User: The target is a lipocalin-like domain-containing protein from Riemerella anatipestifer. Its site spans strands, loops and a little helix, and the binder is an antibody Fv.

Target: MKKALLFFALSLATLGTFTSCSRDDDSTTVASNRYNVTGNWSFSEYKSDGVWKSMSILKYYINLNADGTYTTNYLGVKDSGTYTYDGKDLVVTKSNAYDPTHIRIISMEGNSAQVELFDPKNPSDKIEFKLVK

Starting Fv: VH: DVQLQESGPSLVKPSQTLSLTCSVTGDSLDLGLVSWIRKFPGNRLEYMGYVGLFRKAKYNPSLKSRISITRDTSKNQYYLDLNSVTTEDTATYYCANNGFDYWGQGTLVTVSA VL: DIVLTQSPATLSVTPGNSVSLSCRASQSVENFLHWYQQKSHESPRLLIKYTSTLQSGIPSRFSGSGSGTDFTLSINSVETEDFGMYFCQQGYDGPLTFGGGTKLEIK

Backbone model:
């Protein structure tokens, strides 16, 4: 019973997905998860033509919950769904969205972060933001 | 301050493509989500769609394959194309910014034979 | 699509009196309900976001309340400049939708 539950949990964790390949498994996950990304993040600045500009007038936010869900107020519209974080990138997926949004964390210190939103099909096509929580 | 202004034809014949331009001046909306909204005779408002980051657009399903919203960031202009129009597309067309706190003045487009 | 039903369709009022305009959603929109004014020959003007947040430059006689499916725009002591159309708009799910509007006119 306890053994079976632990096996089931470990089975999910070991996970045919993890057996091998390029991954080398879940024992390294703590080292690869560099930042605590959860919180209610406000977008304070964006970079345009090499210059940081304020965007606080838009009052744009993204709330990343510990359970892997998110919410945002884009266009005064609730947008919600799930996200994953692999220690490097966030992948934000709306339940019926076209393409996921990819967010790379460049740096994070305290309640401040610098990130890039990018198109994985064209990674040079990106926008840089500063977030605060 | 942001200013948006719609421009384009005021009269379009049925089955043609309605093409409008939204010109944005003042504070930059480089993140620029520009939405198109139309108001029918009888005061019904319809959200048409937007174009935003990475030139990705999203459309009201009611307009599906007839609509295209695009942008030229070098000119700070946004474009609406609506194909195969009918008299039911007669409306005042507005563009608006991300927060909907700035709207163009609107342009009346009549679809008539 | 989420349907917003505004009532009444027309509201006649003598300036100086107070009014309330109703917006009812076909399903919960939480607080993602916004209000606009549109006077004749003008663009829509954002009055209130997120049910109750009064926008910059909007007179304090305007207020909003409600949650979920039932929302109210209140105008305390209507002034002659307030006559026109009022629309609610939801930003919760699906394509953005607007209510059918309430026409506020002089009695």
């Amino acid at each position: 019973m306890k053994k079976a539950l632990l096996f089931f949990a470990l089975s999910l964790a070991t996970l045919g997905t993890f057996t091998s390949c390029s991954r080398d498994d879940d024992s390294t996950t703590v080292a690869s998860n560099r930042y605590n990304v959860t919180g209610n993040w406000s977008f304070s600045e964006y970079k345009s033509d090499g210059v940081w500009k304020s965007m606080s007038i838009l009052k744009y936010y993204i709330n990343l919950n510990a359970d892997g869900t998110y919410t945002t107020n884009y266009l005064g519209v609730k947008d919600s769904g799930t996200y994953t974080y692999d220690g490097k990138d966030l992948v934000v997926t709306k339940s019926n969205a076209y393409d996921p949004t990819h967010i790379r964390i460049i740096s994070m210190e305290g309640n401040s972060a610098q990130v890039e939103l990018f198109d994985p099909k064209n990674p040079s096509d990106k926008i840089e933001f500063k977030l605060v929580k | 301050d942001v200013q948006l202004q719609e421009s384009g034809p005021s009269l379009v014949k049925p089955s043609q493509t309605l093409s409008l331009t939204c010109s944005v001046t003042g504070d930059s909306l480089d993140l620029g989500l520009v939405s198109w909204i139309r108001k029918f005779p009888g005061n019904r408002l319809e959200y048409m769609g937007y174009v935003g980051l990475f030139r990705k657009a999203k459309y009201n399903p009611s307009l599906k394959s007839r609509i295209s919203i695009t942008r030229d960031t070098s000119k700070n202009q946004y474009y609406l194309d609506l194909n195969s129009v009918t008299t039911e597309d007669t409306a005042t067309y507005y563009c608006a910014n991300n927060g909907f706190d700035y709207w163009g003045q609107g342009t009346l487009v009549t679809v008539s034979a | 699509d989420i349907v917003l039903t505004q009532s009444p369709a027309t509201l006649s009022v003598t300036p100086g009196n107070s009014v309330s305009l109703s917006c009812r959603a076909s399903q919960s929109v939480e607080n993602f309900l916004h209000w606009y004014q549109q006077k004749s020959h003008e663009s829509p003007r954002l009055l209130i976001k997120y049910t109750s947040t009064l926008q910059s430059g909007i007179p304090s006689r305007f207020s909003g309340s409600g949650s979920g499916t039932d929302f109210t725009l209140s105008i305390n002591s209507v002034e002659t400049e307030d006559f026109g159309m009022y629309f609610c708009q939801q930003g919760y799910d699906g394509p953005l939708t607007f209510g059918g509007g309430t026409k506020l006119e002089i009695k």

How should I read each round?

Advisor: All structures and binding effects are computed predictions, not measurements. Each replacement is made in the incumbent, the best design so far, and compared with it. Numbering runs sequentially along each chain rather than following an antibody scheme.

User: VH F54, in CDR-H2, rests against target L117, F118, D125 and K126. Does the F54->Y variant bind more tightly than the starting design?

Advisor: No; predicted binding is weaker. No reliable pose emerges, but an added hydroxyl may be hard to accommodate in this partly hydrophobic patch.

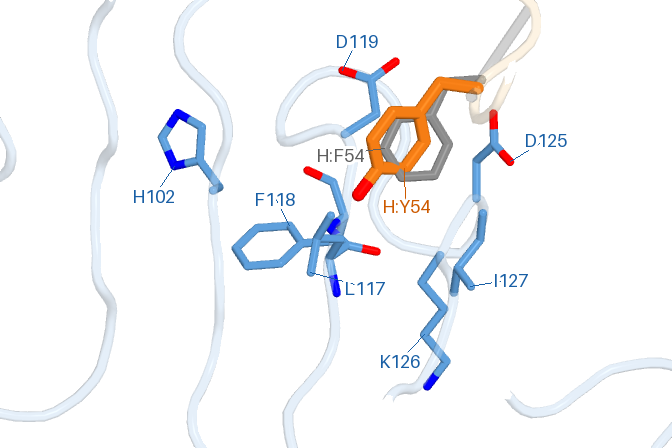
VH F54->Y near target L117, F118 and D125, with the old side chain gray, the new one orange and target residues blue. Each close-up shows one of several predicted models, with close polar atoms joined by dashes; some don't hold up in repeat predictions, and the text doesn't count them.

User: At that same patch, rate VH F54->M as positive, negative or null for affinity.

Advisor: Negative, the prediction says, so F54 stays. The pose is again uncertain. Methionine is hydrophobic but flexible, so both results suggest a preference for a rigid, nonpolar ring.

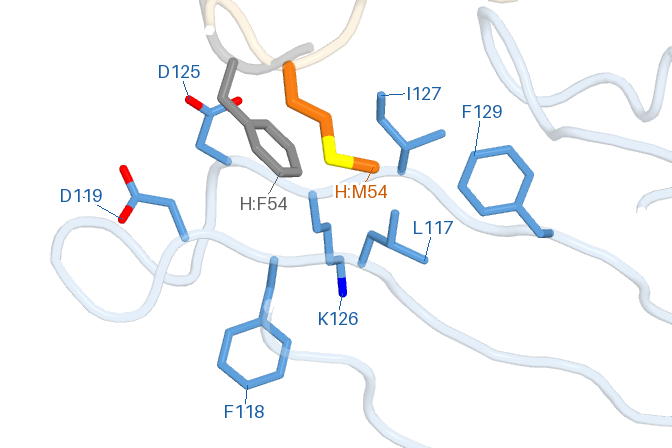
VH F54->M near target L117, F118 and I127.

User: VH V34, in CDR-H1, has no consistent target contact. What does V34->S do to affinity?

Advisor: It raises predicted affinity greatly, and this variant becomes the incumbent. S34 has no consistent contact either, but VH L29 now meets target Y46, VH L31 makes a backbone hydrogen bond to target Y74, and VL F32 reaches target G76. VH D30 loses its packing against target Y46, and VH K56 its salt bridge to target D99. The smaller residue may let CDR-H1 settle differently.

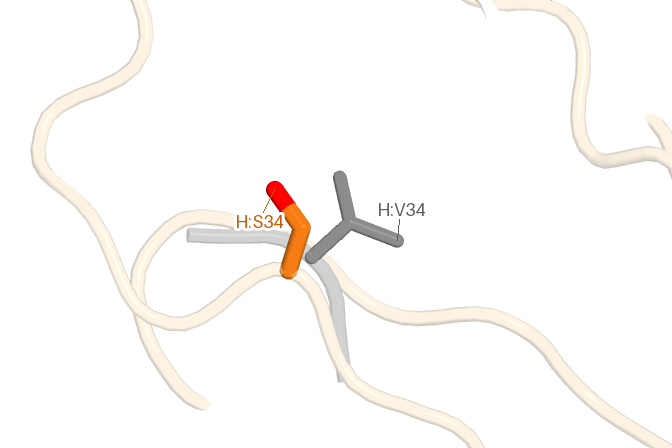
VH V34->S, with no target residue close enough to draw.

User: VL G91, in CDR-L3, shares a backbone-to-backbone hydrogen bond with target K78. Is the G91->S variant a stronger or weaker binder than the incumbent?

Advisor: Much weaker, as modelled, and without a dependable pose. Such a close backbone approach may need glycine's small size or flexibility.

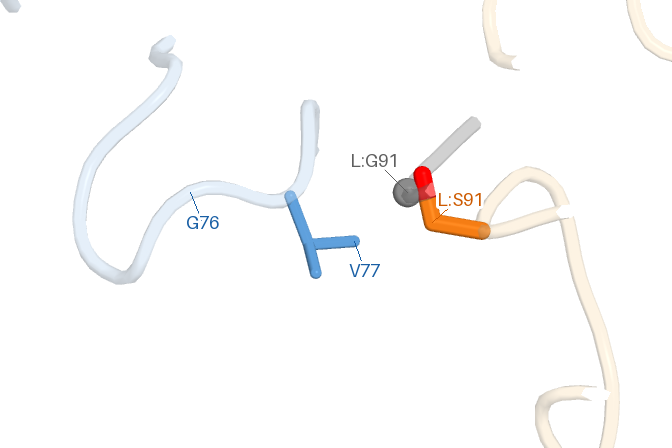
VL G91->S beside target G76 and V77.

User: VH N98, in CDR-H3, grazes target L75. Is N98->I expected to enhance or reduce affinity?

Advisor: It is expected to reduce it. Isoleucine still only grazes that leucine, while VH S28 loses a hydrogen bond to target D49 and VH L29 leaves target Y46. The branched side chain may disturb neighboring loops without adding useful packing.

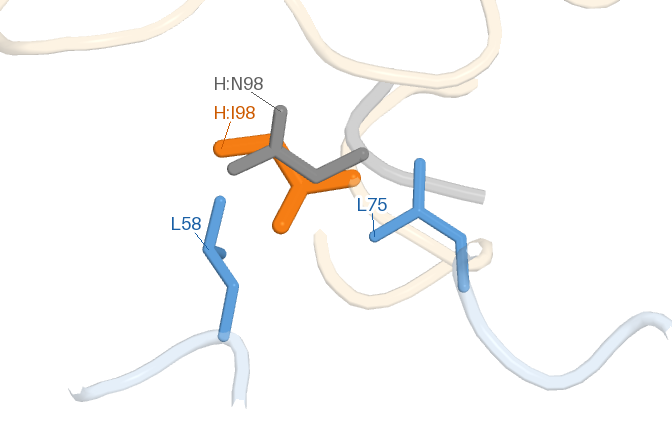
VH N98->I near target L58 and L75.

User: VH L29, in CDR-H1, lies against target Y46, S48 and I127. Does the L29->T variant bind more tightly than the incumbent?

Advisor: Yes, it is predicted to bind more tightly, so T29 is carried forward with VH S34. Threonine gives up target I127, keeps Y46 and hydrogen-bonds to S48. VH D27 also gains hydrogen bonds to target Y46 and S48. A small polar side chain probably suits these two hydroxyl-bearing residues.

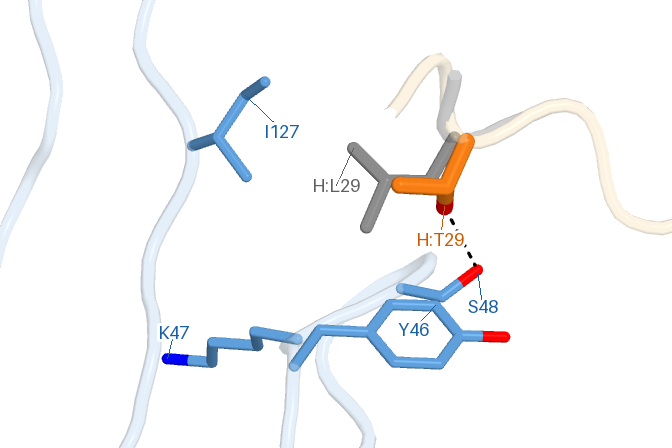
VH L29->T near target Y46, S48 and I127.

User: In this incumbent, VL G91 still bonds to the backbone of target K78. Is G91->S positive, negative or null here?

Advisor: Strongly negative, by prediction. Serine keeps that bond and adds one to the backbone of target G76, but the pose shifts. Although VH L53 gains target Y74, VH D27 and T29 lose their bonds to target S48, and T29 leaves target Y46. Making room for serine seems to cost more elsewhere than it gains locally.

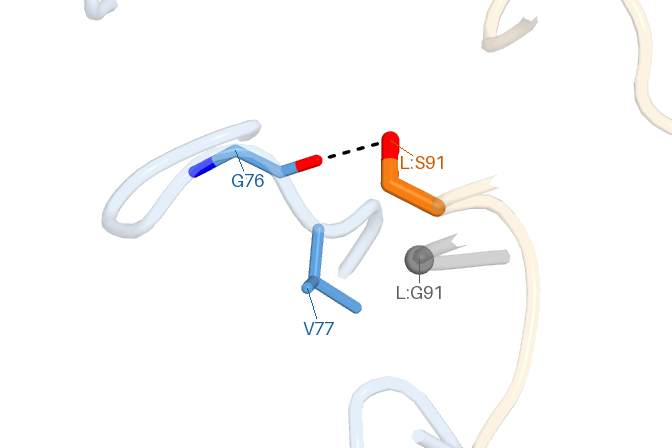
VL G91->S next to target G76 and V77.

User: VH K58, in CDR-H2, just brushes target N96. What does K58->Y do to affinity?

Advisor: It reduces computed affinity. Tyrosine finds no lasting contact and the binder moves, perhaps because the ring fits this edge less easily than flexible lysine.

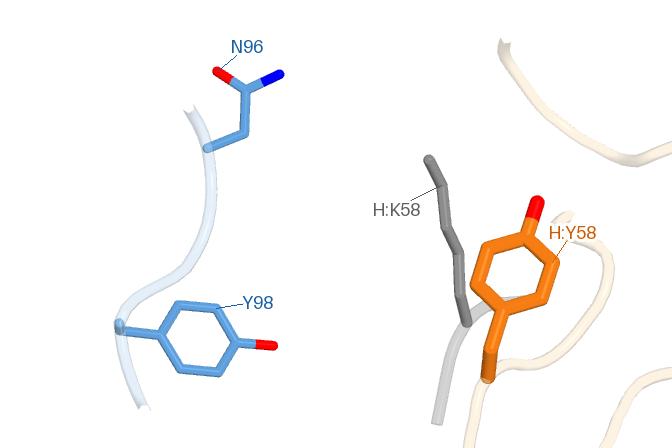
VH K58->Y near target N96 and Y98.

User: VH Y50, also in CDR-H2, has marginal contact with target K94. Is the Y50->L variant stronger or weaker?

Advisor: Weaker, in the prediction. Leucine has no regular target partner. So faint a lost contact hardly explains the result; the ring may also support nearby binder residues.

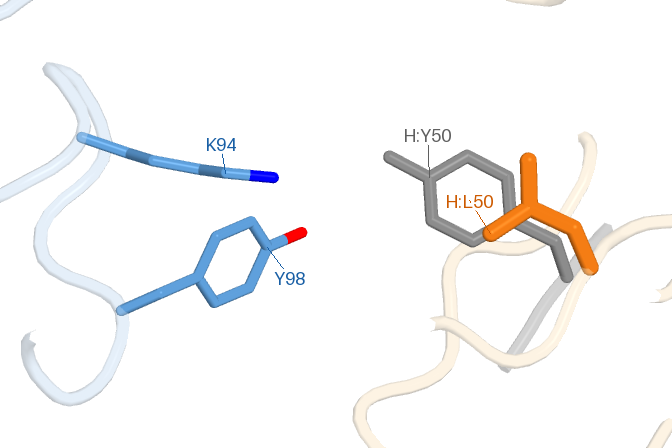
VH Y50->L near target K94 and Y98.

User: VH D27, in CDR-H1, hydrogen-bonds to target Y46 and S48 and forms a salt bridge with target K53. Should D27->T enhance or reduce affinity?

Advisor: It is expected to reduce it. Of those interactions, only the S48 bond survives, and VH T29 stops packing against target Y46. Neutral threonine probably cannot stand in for a carboxylate that serves several partners.

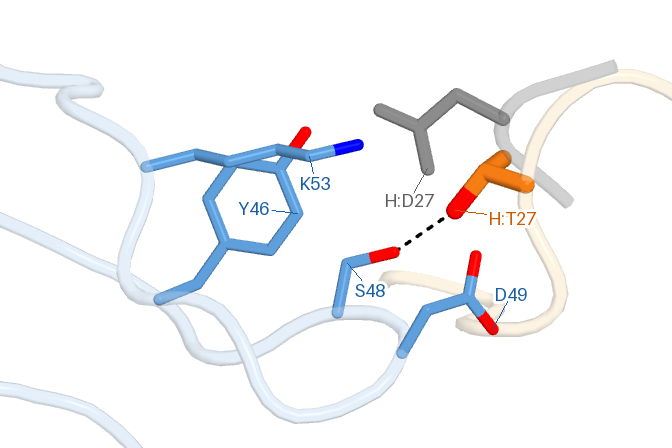
VH D27->T near target Y46, S48 and K53.

User: VL K49, a framework residue, hydrogen-bonds to target Y60. Does the K49->Y variant bind more tightly?

Advisor: No; modelled binding is far weaker. Tyrosine lies against target K78 instead, in an altered pose. VH L31 gains target M55, but VH D27 loses its links to target Y46, S48 and K53. The bulky ring may displace the whole Fv.

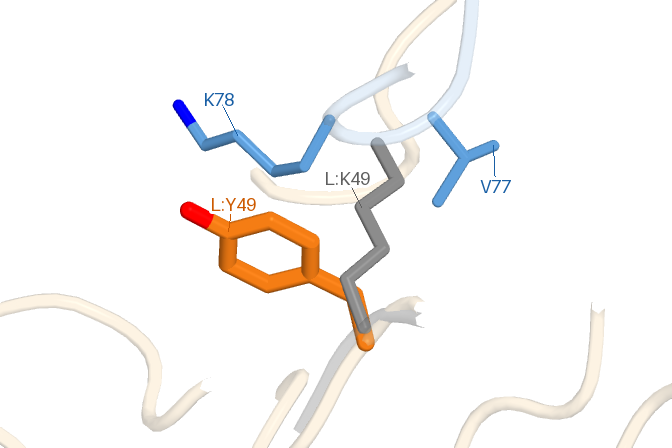
VL K49->Y near target V77 and K78.

User: VH N98 now lightly touches target Y60 as well as L75. Rate N98->I in this setting.

Advisor: Most likely very negative, going by the prediction. There is no trustworthy pose to inspect, but both attempts suggest this position suits polar asparagine better than a branched hydrophobe.

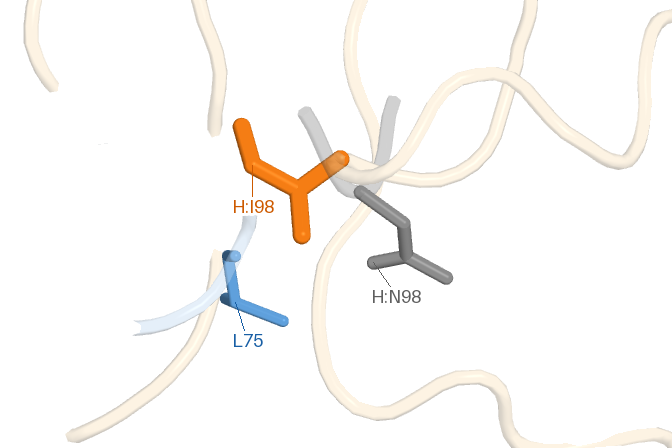
VH N98->I beside target L75.

User: VH R55, in CDR-H2, skims target D125. What does R55->I do to affinity?

Advisor: It lowers predicted affinity. Isoleucine holds no contact and the binder repositions. VH L53 gains target D125, but VH D27 loses its hydrogen bonds and VH T29 its packing with target Y46. A positive charge near that target aspartate may help orient the binder.

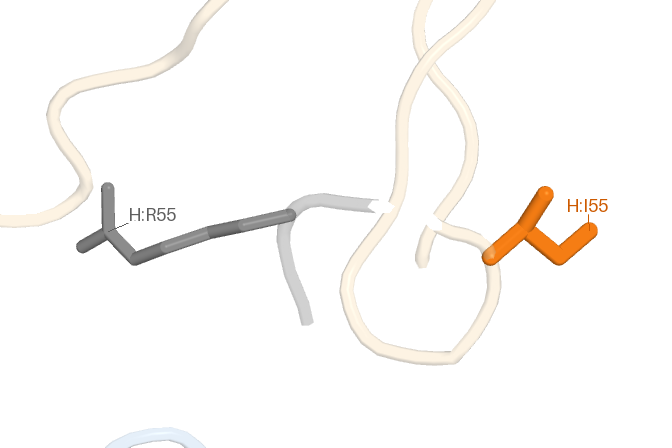
VH R55->I, with no target residue within drawing range.

User: VH A57, in the same loop, only just reaches target Y98. Is the A57->M variant stronger or weaker than the incumbent?

Advisor: Weaker, as computed. Methionine finds no stable partner and the pose changes. VH L53 gains target D119, VH F54 trades target F118 and D119 for Y74, and VH T29 leaves target Y46. The extra bulk may unseat CDR-H2.

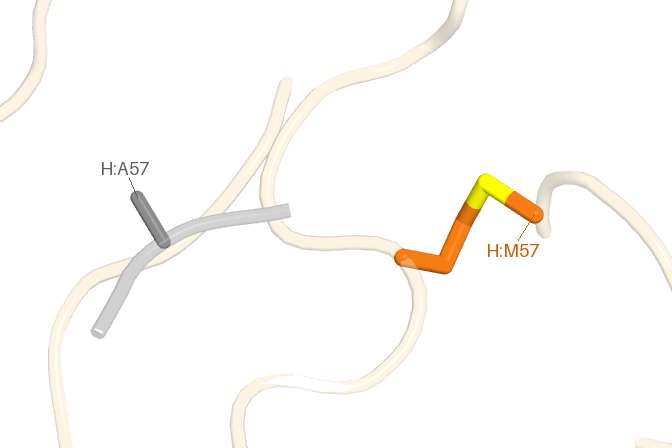
VH A57->M, with no target residue near enough to show.

User: Which design is best overall?

Advisor: The one carrying VH V34->S + VH L29->T. It is predicted to bind far better than the start, with moderate confidence in its interface.

Final Fv: VH: DVQLQESGPSLVKPSQTLSLTCSVTGDSTDLGLSSWIRKFPGNRLEYMGYVGLFRKAKYNPSLKSRISITRDTSKNQYYLDLNSVTTEDTATYYCANNGFDYWGQGTLVTVSA VL: DIVLTQSPATLSVTPGNSVSLSCRASQSVENFLHWYQQKSHESPRLLIKYTSTLQSGIPSRFSGSGSGTDFTLSINSVETEDFGMYFCQQGYDGPLTFGGGTKLEIK

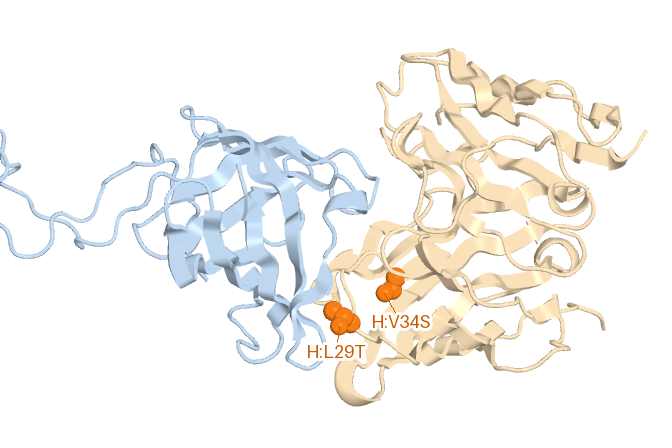
The final complex, with the target pale blue, the binder pale orange and the VH T29 and S34 side chains as orange spheres.

User: What does this target want from a binder?

Advisor: The predictions favor a carboxylate at VH 27 and a small hydroxyl residue at VH 29 for the target's Y46, S48 and K53 patch, with serine at VH 34 apparently helping indirectly. They favor phenylalanine at VH 54 against target L117 and F118, lysine at VL 49 for target Y60, and glycine at VL 91 beside the backbone of target K78.

VH L31 and L33 and VL F32 and Y50 cover the target's N73 to K78 loop with hydrophobic and aromatic side chains, while VL E30 pairs with target K78, though no round tests these positions.

The predictions argue against extra bulk at VH 57, isoleucine at VH 55 or 98, tyrosine at VH 58 and leucine at VH 50. They also disfavor new contacts that come at the price of pulling CDR-H1 away from target Y46 and S48.